# Side-chain substitutions in a minibinder against a Rap-GAP domain-containing protein

The starting design is a helical minibinder of 86 residues, modelled against a Rap-GAP domain-containing protein from Bilateria. The target sequence may represent a single domain.

Target sequence: LRTQASDLIMKYDEHVLTDTYKIGVIYQKMGQVSEESLFGNVGHSAAMEEFLNFLGGRVKLKNFTGFRGGLDTKFDQTGVDSVYSEFKGQKVMFHVSTLLPHSESDAQQLQRKRHIGNDIVSIIFQEDNTPFIPNMVASNFLHAYIVVQPIKRVCVTAREDVPNFGPPLPHPPIFKKGPAFRDFLFAKMINAELSCYKSNKFSELEDRTRSALLESLFQDL

Starting design: QNLKGLGVSDEELKQLFKFALIIKDLIDKGIPLDDKHLKEIAAAKFRLSDIANYAKSKGADDEAMMIWMLLQVLERLEDEQFRRNQ

Predicted structure:
Amino acid sequence: LRTQASDLIMKYDEHVLTDTYKIGVIYQKMGQVSEESLFGNVGHSAAMEEFLNFLGGRVKLKNFTGFRGGLDTKFDQTGVDSVYSEFKGQKVMFHVSTLLPHSESDAQQLQRKRHIGNDIVSIIFQEDNTPFIPNMVASNFLHAYIVVQPIKRVCVTAREDVPNFGPPLPHPPIFKKGPAFRDFLFAKMINAELSCYKSNKFSELEDRTRSALLESLFQDL
Amino acid sequence: QNLKGLGVSDEELKQLFKFALIIKDLIDKGIPLDDKHLKEIAAAKFRLSDIANYAKSKGADDEAMMIWMLLQVLERLEDEQFRRNQ
Repeated sequence: LRTQASDLIMKYDEHVLTDTYKIGVIYQKMGQVSEESLFGNVGHSAAMEEFLNFLGGRVKLKNFTGFRGGLDTKFDQTGVDSVYSEFKGQKVMFHVSTLLPHSESDAQQLQRKRHIGNDIVSIIFQEDNTPFIPNMVASNFLHAYIVVQPIKRVCVTAREDVPNFGPPLPHPPIFKKGPAFRDFLFAKMINAELSCYKSNKFSELEDRTRSALLESLFQDL
Repeated sequence: QNLKGLGVSDEELKQLFKFALIIKDLIDKGIPLDDKHLKEIAAAKFRLSDIANYAKSKGADDEAMMIWMLLQVLERLEDEQFRRNQ
């Protein structure tokens, strides 16, 4: 069992080069500076809807045949639809905060956090000039954030040990809606995720941890 | 260790790994996953997510990363089975 578990993780880790990406999209309204407020939105604005249509196709999750990104395509447990896109052979399933199920009885919105909080990269659609700070989301796995405003102003922030990733932002970092902005944004989010794997934290944990922790967990088998 | 704060034992972690291996074996043998398997996978993924985030919040970074990797493995196994049924 221990050897088989180690081989399973090592085999899938060795195939880390992939054409599939899970990317969070968090809707931030004016004044929202806490995790509960960020994940508590029941709906979103027309500007957010336009941005989602720009990102990709709205797909029904029931019986969806493409890359699911961990979303449920059979039991309706992760909402009705999501946003899916393909970019230069790369398949991207978005985890859109306002399309994931909302629970009135759960102020923390654990269903939303279980998906977006386990992503490496998230887009923050910032409706207004309320600042986004990474500490607002209590995730230990998100490493890079691409902040986008309705006027297509873009900011990028990442944890300190994530190497720089292209393409470079223009000066000023404002885009017109269109194919060039879409190409920039998709290249940026994909390169962000690839660069996050090069961070000292990810690289060090992946290389040292898999065998040692598996041996520790299973040493009594 | 700190994982016991969630009611997690070393035995539960071993059972989650054994579950992943059982799912892989079924897929490798071409045996379709039924609705019970799919619901058990969903429950396992949510439990692994909770455990990984708890471990990370307690500074057990290495354990958190490994558990997060097992979560990713379960998602990939699910996707592989789903593709084969296309």

The binder engages the target through three helices. Helix 2 rests Phe17 and Leu21 on a largely nonpolar surface that includes target Leu8. Helix 3 runs from target Lys74 and Phe75 past Arg114 to Phe141. Helix 4 sets Trp68 among target Asn118, Ile120, Phe141 and Phe202, and its later acidic residues pair with target Lys22 and Arg68.

All structures and binding effects described here are computed, not measured. Each candidate is compared with its parent, the best design up to that point, and every substitution is in the binder.

## Candidate 1

Lys24 to Trp, Asp62 to Tyr and Trp68 to Met together give a large predicted loss. The candidate cannot be placed reliably on the target, so its contacts are unknown. In the parent, Trp68 fills a hydrophobic pocket and hydrogen-bonds to the backbone of target Asn118. Methionine has neither the broad ring nor its NH donor, a plausible cost, although the two new aromatic residues may also contribute.

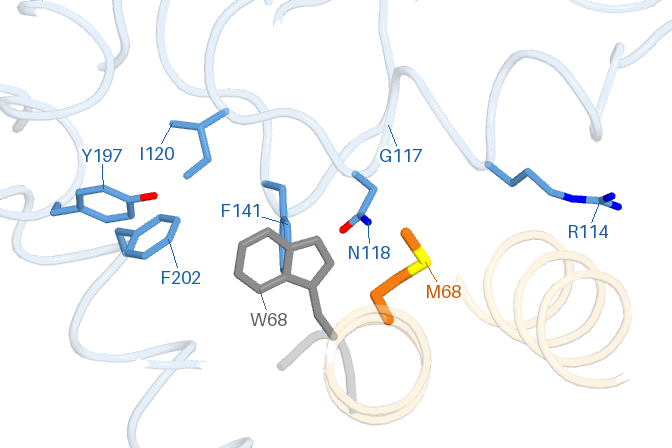
Trp68 to Met near target Asn118, Ile120, Phe141 and Phe202, with the old side chain in gray, the new one in orange and target residues in blue. Here and below, any dashes link polar atoms that lie close in one sampled model; the description keeps to bonds found in a majority of the models.

## Candidate 2

With Lys14 to Trp and Phe82 to Tyr, predicted binding is essentially unchanged. Trp14 keeps the lysine's contacts with target Phe218 and Leu221 and adds Leu1, while Tyr82 lies against target Arg68 as phenylalanine did. Both positions appear to tolerate these rings without clear benefit, and the starting design remains the parent.

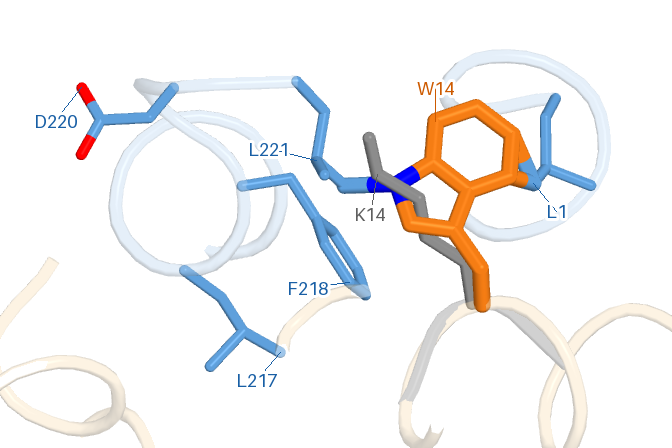
Lys14 to Trp beside target Leu1, Phe218 and Leu221.

## Candidate 3

A large predicted loss follows Lys18 to Asn and Ala64 to Tyr, and no dependable binding mode emerges. In the parent, Lys18 rests on target Leu1 and Ala64 only grazes target Phe141. Tyrosine may be too bulky for that spot, but its effect cannot be separated from the shortening at position 18.

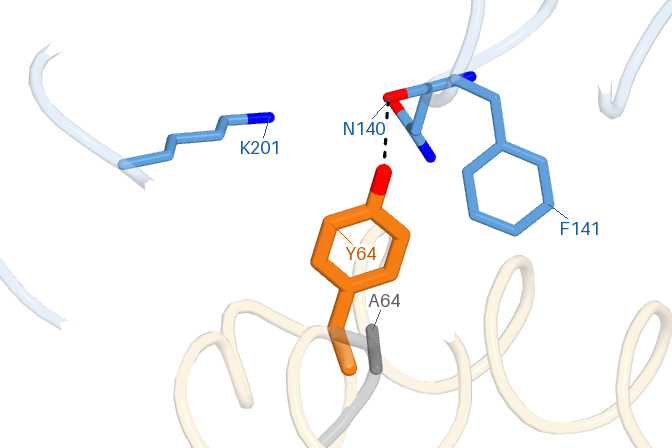
Ala64 to Tyr near target Asn140, Phe141 and Lys201.

## Candidate 4

Lys39 to Arg, Ala52 to Val and Arg76 to Asp produce a large predicted gain. Arg39 stays on target Phe75, and Val52 contacts target Asn118 where alanine lay against Phe141. Position 76 trades packing on target Tyr12 for packing and a hydrogen bond with His15. A short acid may suit this site better than arginine, since target Lys11 is also nearby.

Elsewhere, binder Phe46 gains target Gln77 and Thr78, and binder Lys24 no longer sits close to the like charge of target Lys11. No single substitution can be credited, and all three are carried forward in the new parent.

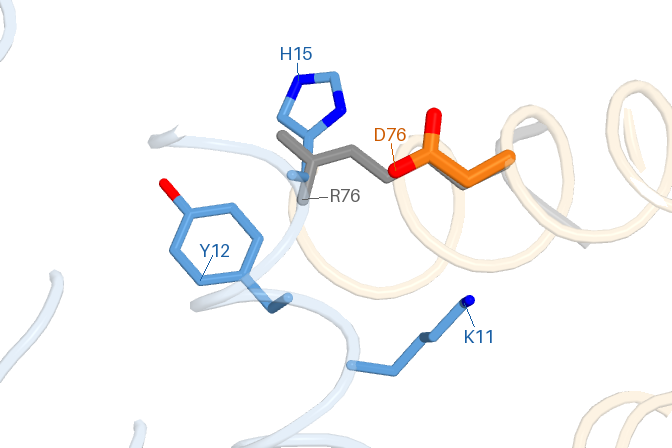
Arg76 to Asp beside target Lys11, Tyr12 and His15.

## Candidate 5

Combining Phe17 to Tyr, Asp50 to Ser and Leu70 to Arg leads to a large predicted loss, with the binder's placement left uncertain. Serine cannot reproduce the salt bridge from Asp50 to target Arg114. The other two changes put polar groups near target leucines, as Phe17 lies against Leu8 and Leu213 in the parent and Leu70 brushes Leu8. Any of the three could be costly.

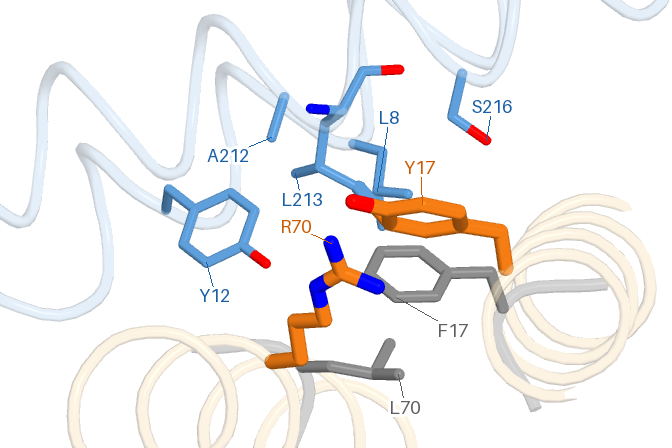
Phe17 to Tyr and Leu70 to Arg near target Leu8, Tyr12 and Leu213.

## Candidate 6

Asp62 to Leu, Leu70 to Asn and Glu75 to Pro also bring a large predicted loss. No reliable complex is obtained. The changes remove the acids behind two of the parent's salt bridges, from Asp62 to target Arg208 and from Glu75 to target Lys22. Proline lacks a backbone NH and may additionally distort helix 4.

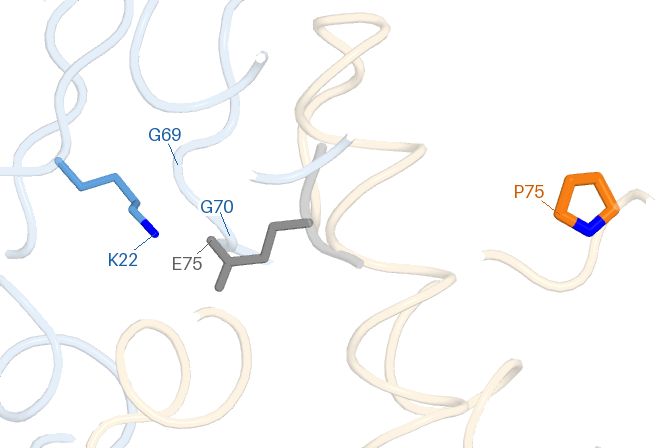
Glu75 to Pro, laid onto the parent's pose, with target Lys22, Gly69 and Gly70.

## Candidate 7

For Lys56 to Tyr and Leu71 to Phe, the result is a large predicted loss. Tyr56 packs against target Asn140 and Phe141 but gives up the lysine's hydrogen bond to the Gly117 backbone. Phe71 meets target Asn118 more fully than leucine did. The binder shifts, and its Phe46 leaves target Gln77 and Thr78, suggesting that the added rings are accommodated at the expense of the wider fit.

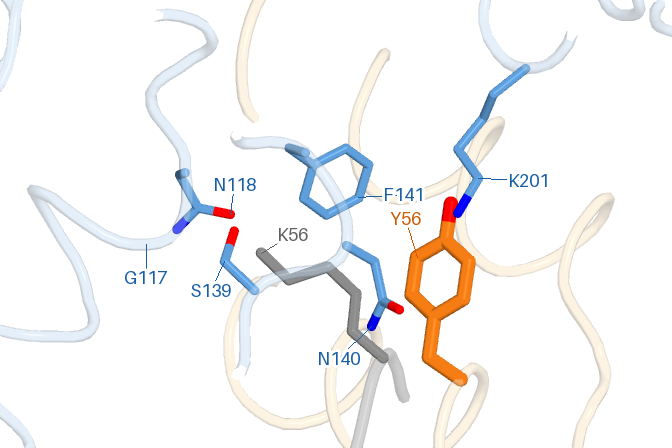
Lys56 to Tyr among target Gly117, Ser139, Asn140 and Phe141.

## Candidate 8

Leu21 to Gln, Asn53 to Val and Trp68 to Tyr yield a predicted loss. Gln21 exchanges packing on target Leu8 for a hydrogen bond to Asp7. Val53 rests on target Gly117 and lacks the asparagine's hydrogen bond to the Lys113 backbone. Tyr68 makes only glancing contact with the pocket that tryptophan filled and loses the bond to target Asn118. Together with candidate 1, this suggests that the pocket prefers the full indole ring, though neither candidate isolates that change.

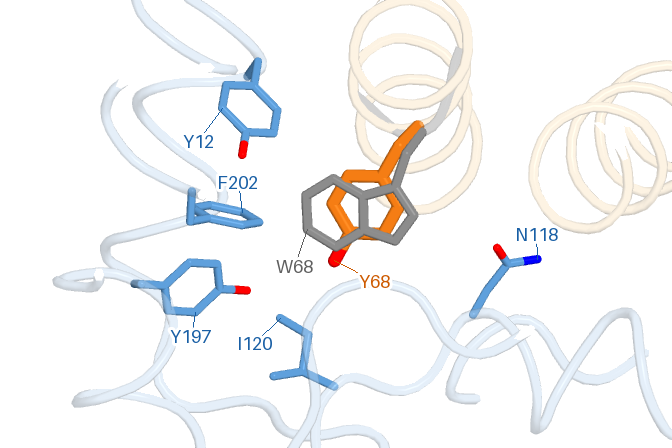
Trp68 to Tyr among target Tyr12, Asn118, Ile120, Tyr197 and Phe202.

## Candidate 9

Leu38 to Glu, Met69 to Phe and Leu77 to Glu result in a large predicted loss. The local contacts do not explain it: Glu38 and Glu77 form salt bridges with target Lys74 and Lys11, and Phe69 adds target Phe202 to the methionine's partners, Tyr12 and Thr209. The cost may lie elsewhere, since binder Lys45 loses its hydrogen bond to the target Gly70 backbone and binder Asp28 approaches the like charge of target Asp7.

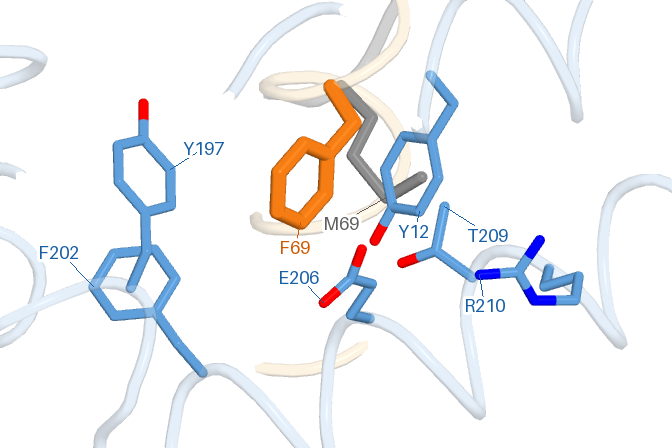
Met69 to Phe near target Tyr12, Phe202 and Thr209.

## Candidate 10

A large predicted loss accompanies Lys24 to Arg, Met65 to Tyr and Phe82 to Trp, leaving no trustworthy pose to inspect. All three enlarge a side chain. Met65 is the most enclosed in the parent, fitting among target Phe141, Phe202, Leu205, Glu206 and Thr209, where a rigid ring may fit less well than a flexible chain.

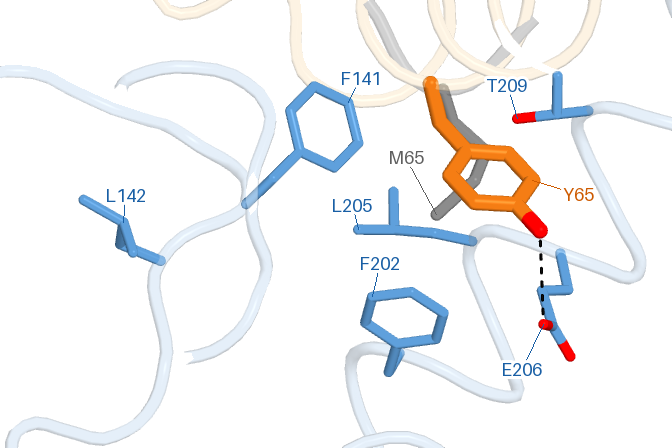
Met65 to Tyr among target Phe141, Phe202, Leu205, Glu206 and Thr209.

## Candidate 11

Leu70 to Tyr, Leu71 to Ala and Gln86 to Ser cause a large predicted loss, and the binding mode is unresolved. The two leucines have little contact with the target in the parent, so they may matter mainly for the binder's own helix packing. Serine may also be too short to keep the hydrogen bond from Gln86 to the backbone of target Thr65.

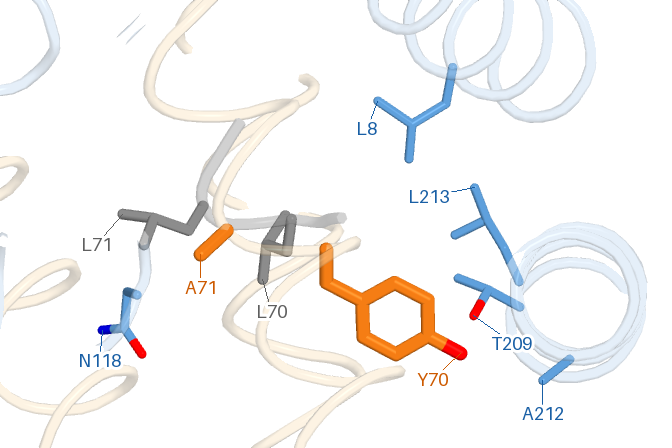
Leu70 to Tyr and Leu71 to Ala near target Leu8, Asn118 and Leu213.

## Candidate 12

Together, Leu21 to Val, Asp62 to Glu and Ala64 to Leu give a large predicted loss. Val21 retains target Gln4 and Leu8. Glu62 keeps the negative charge yet loses the salt bridge to target Arg208, which suggests that side-chain length matters here. Leu64 contacts target Phe141 more loosely than alanine did, and binder Lys56 no longer packs against target Ser139 and Asn140.

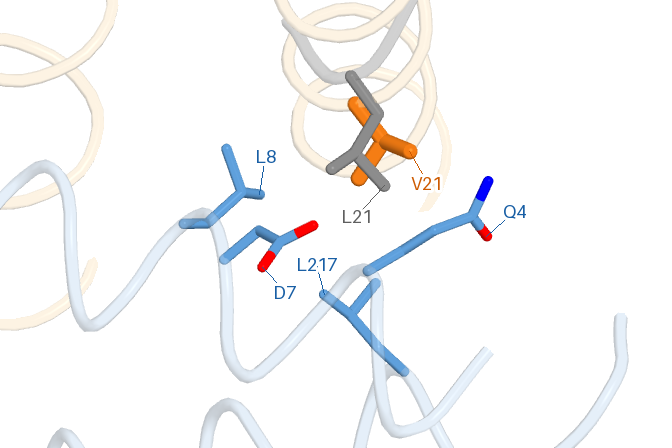
Leu21 to Val beside target Gln4, Asp7 and Leu8.

## Candidate 13

The pair Lys24 to Glu and Asp62 to Phe shows a large predicted loss and has no well-defined placement. Phenylalanine cannot form the salt bridge to target Arg208, while glutamate at position 24 would bring a like charge near target Asp7. Repulsion alone would not account for the earlier losses involving Trp or Arg at position 24.

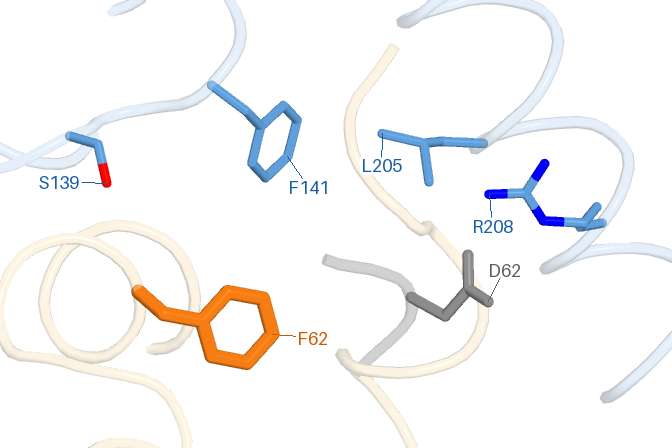
Asp62 to Phe, laid onto the parent's pose, with target Phe141, Leu205 and Arg208.

## Candidate 14

With Phe17 to Tyr, Asp62 to Asn and Leu71 to Phe, there is a large predicted loss. The complex is again too uncertain to interpret. Asparagine preserves the size of Asp62 but not its charge, so the failure to pair with target Arg208 could contribute. Tyr17 and Phe71 have each appeared in another predicted loss, however, and the cause remains ambiguous.

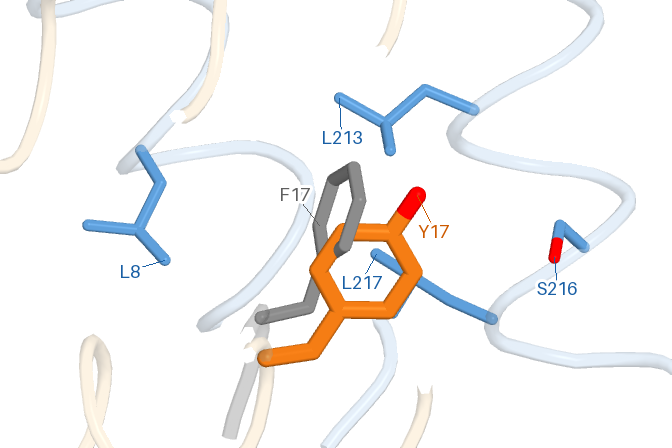
Phe17 to Tyr near target Leu8, Leu213, Ser216 and Leu217.

## Candidate 15

Arg39 to Tyr and Gln86 to Ser amount to a large predicted loss. Tyr39 only skims target Phe75, which neighboring binder Leu38 also releases. Ser86 has no persistent target contact, forfeiting the glutamine's packing and hydrogen bond at target Thr65. Long, flexible side chains may reach these target loops more readily.

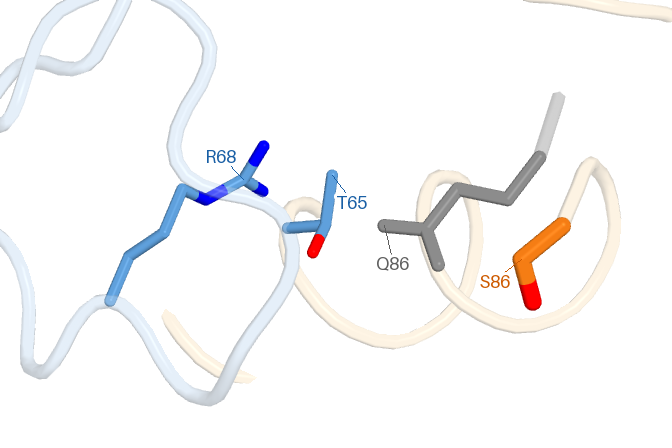
Gln86 to Ser near target Thr65 and Arg68.

## Candidate 16

Phe17 to Leu, Arg39 to Val and Gln86 to Asp lead to a large predicted loss. Leu17 keeps target Leu213 but no longer spans the gap to Leu8. Val39 still meets target Phe75, whereas Asp86 loses the hydrogen bond to target Thr65 and scarcely reaches it. Reduced reach at positions 17 and 86 is a plausible explanation.

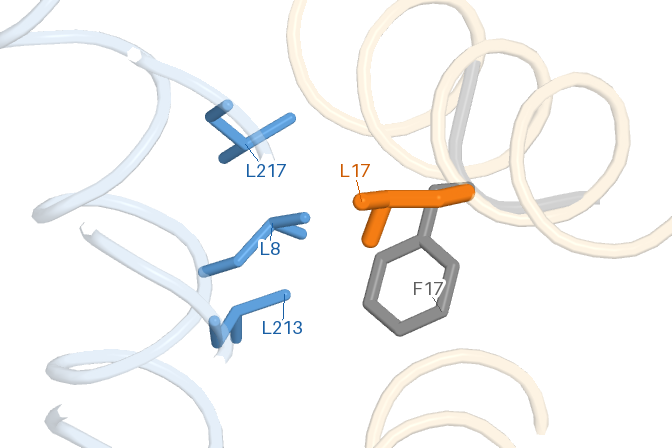
Phe17 to Leu near target Leu8, Leu213 and Leu217.

## Candidate 17

Leu21 to Ala and Asn53 to Leu give a predicted gain. Ala21 keeps target Gln4, and adjacent binder Ala20 takes over the contact with target Leu8. Leu53 replaces the hydrogen bond to the target Lys113 backbone with packing against Lys113, Arg114 and Gly117. Leucine may reach the nonpolar stems of these basic residues better than the valine of candidate 8, which rested only on Gly117. The two contributions cannot be separated, and both substitutions are retained.

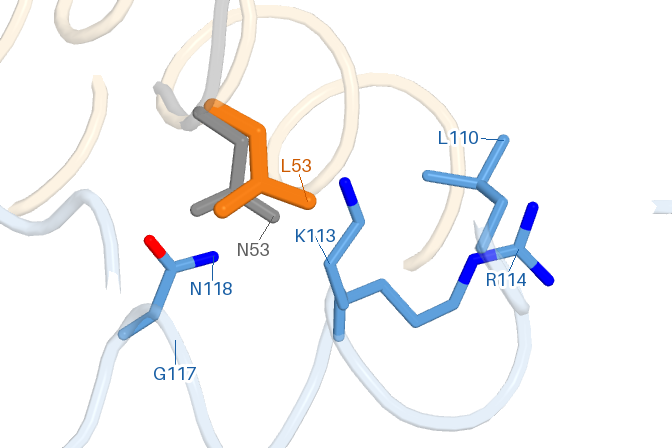
Asn53 to Leu beside target Lys113, Arg114 and Gly117.

## Final design and the preferences of the target

Candidate 17 is the best design overall, with a confidently modelled interface and a large predicted gain over the start. It carries Leu21 to Ala, Lys39 to Arg, Ala52 to Val, Asn53 to Leu and Arg76 to Asp.

Final design: QNLKGLGVSDEELKQLFKFAAIIKDLIDKGIPLDDKHLREIAAAKFRLSDIVLYAKSKGADDEAMMIWMLLQVLEDLEDEQFRRNQ

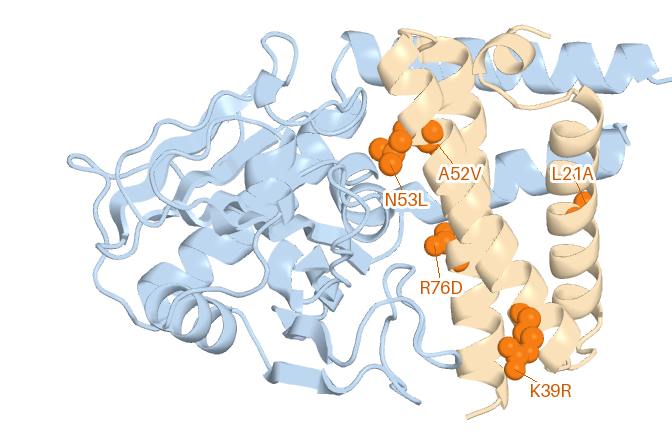
The final complex, with the target in pale blue, the binder in pale orange and side chains that differ from the start as orange spheres.

Because substitutions were always made in groups, preferences at single positions are inferences. The predictions favor a hydrophobic center on helix 4, with Trp68 filling the pocket of target Tyr12, Ile120, Phe141, Tyr197 and Phe202 and donating a hydrogen bond to the Asn118 backbone. Flexible Met65 and Met69 and a small Ala64 complete this center. On helix 2, the favored arrangement keeps Phe17 against target Leu213 and has alanine at position 21. On helix 3, it places aliphatic Val52 and Leu53 against the target surface from Lys113 to Asn118.

Around this center, the predictions favor acids facing the target's basic residues: Asp50 with Arg114, Asp62 with Arg208, Glu75 with Lys22 and Asp79 with Arg68. Binder Asp76 hydrogen-bonds to target His15, while the long side chains of binder Arg39, Lys56 and Gln86 reach the target's loops.

The predictions disfavor candidates that shrink Trp68, enlarge Ala64 or Met65, shorten Gln86 or put proline in helix 4. Every candidate replacing binder Phe17, Lys24, Asp62, Leu70 or Leu71 shows a large predicted loss, even when the change is conservative. Extra salt bridges or aromatic contacts are not sufficient for a predicted gain, and appear most useful when the rest of the interface stays in place.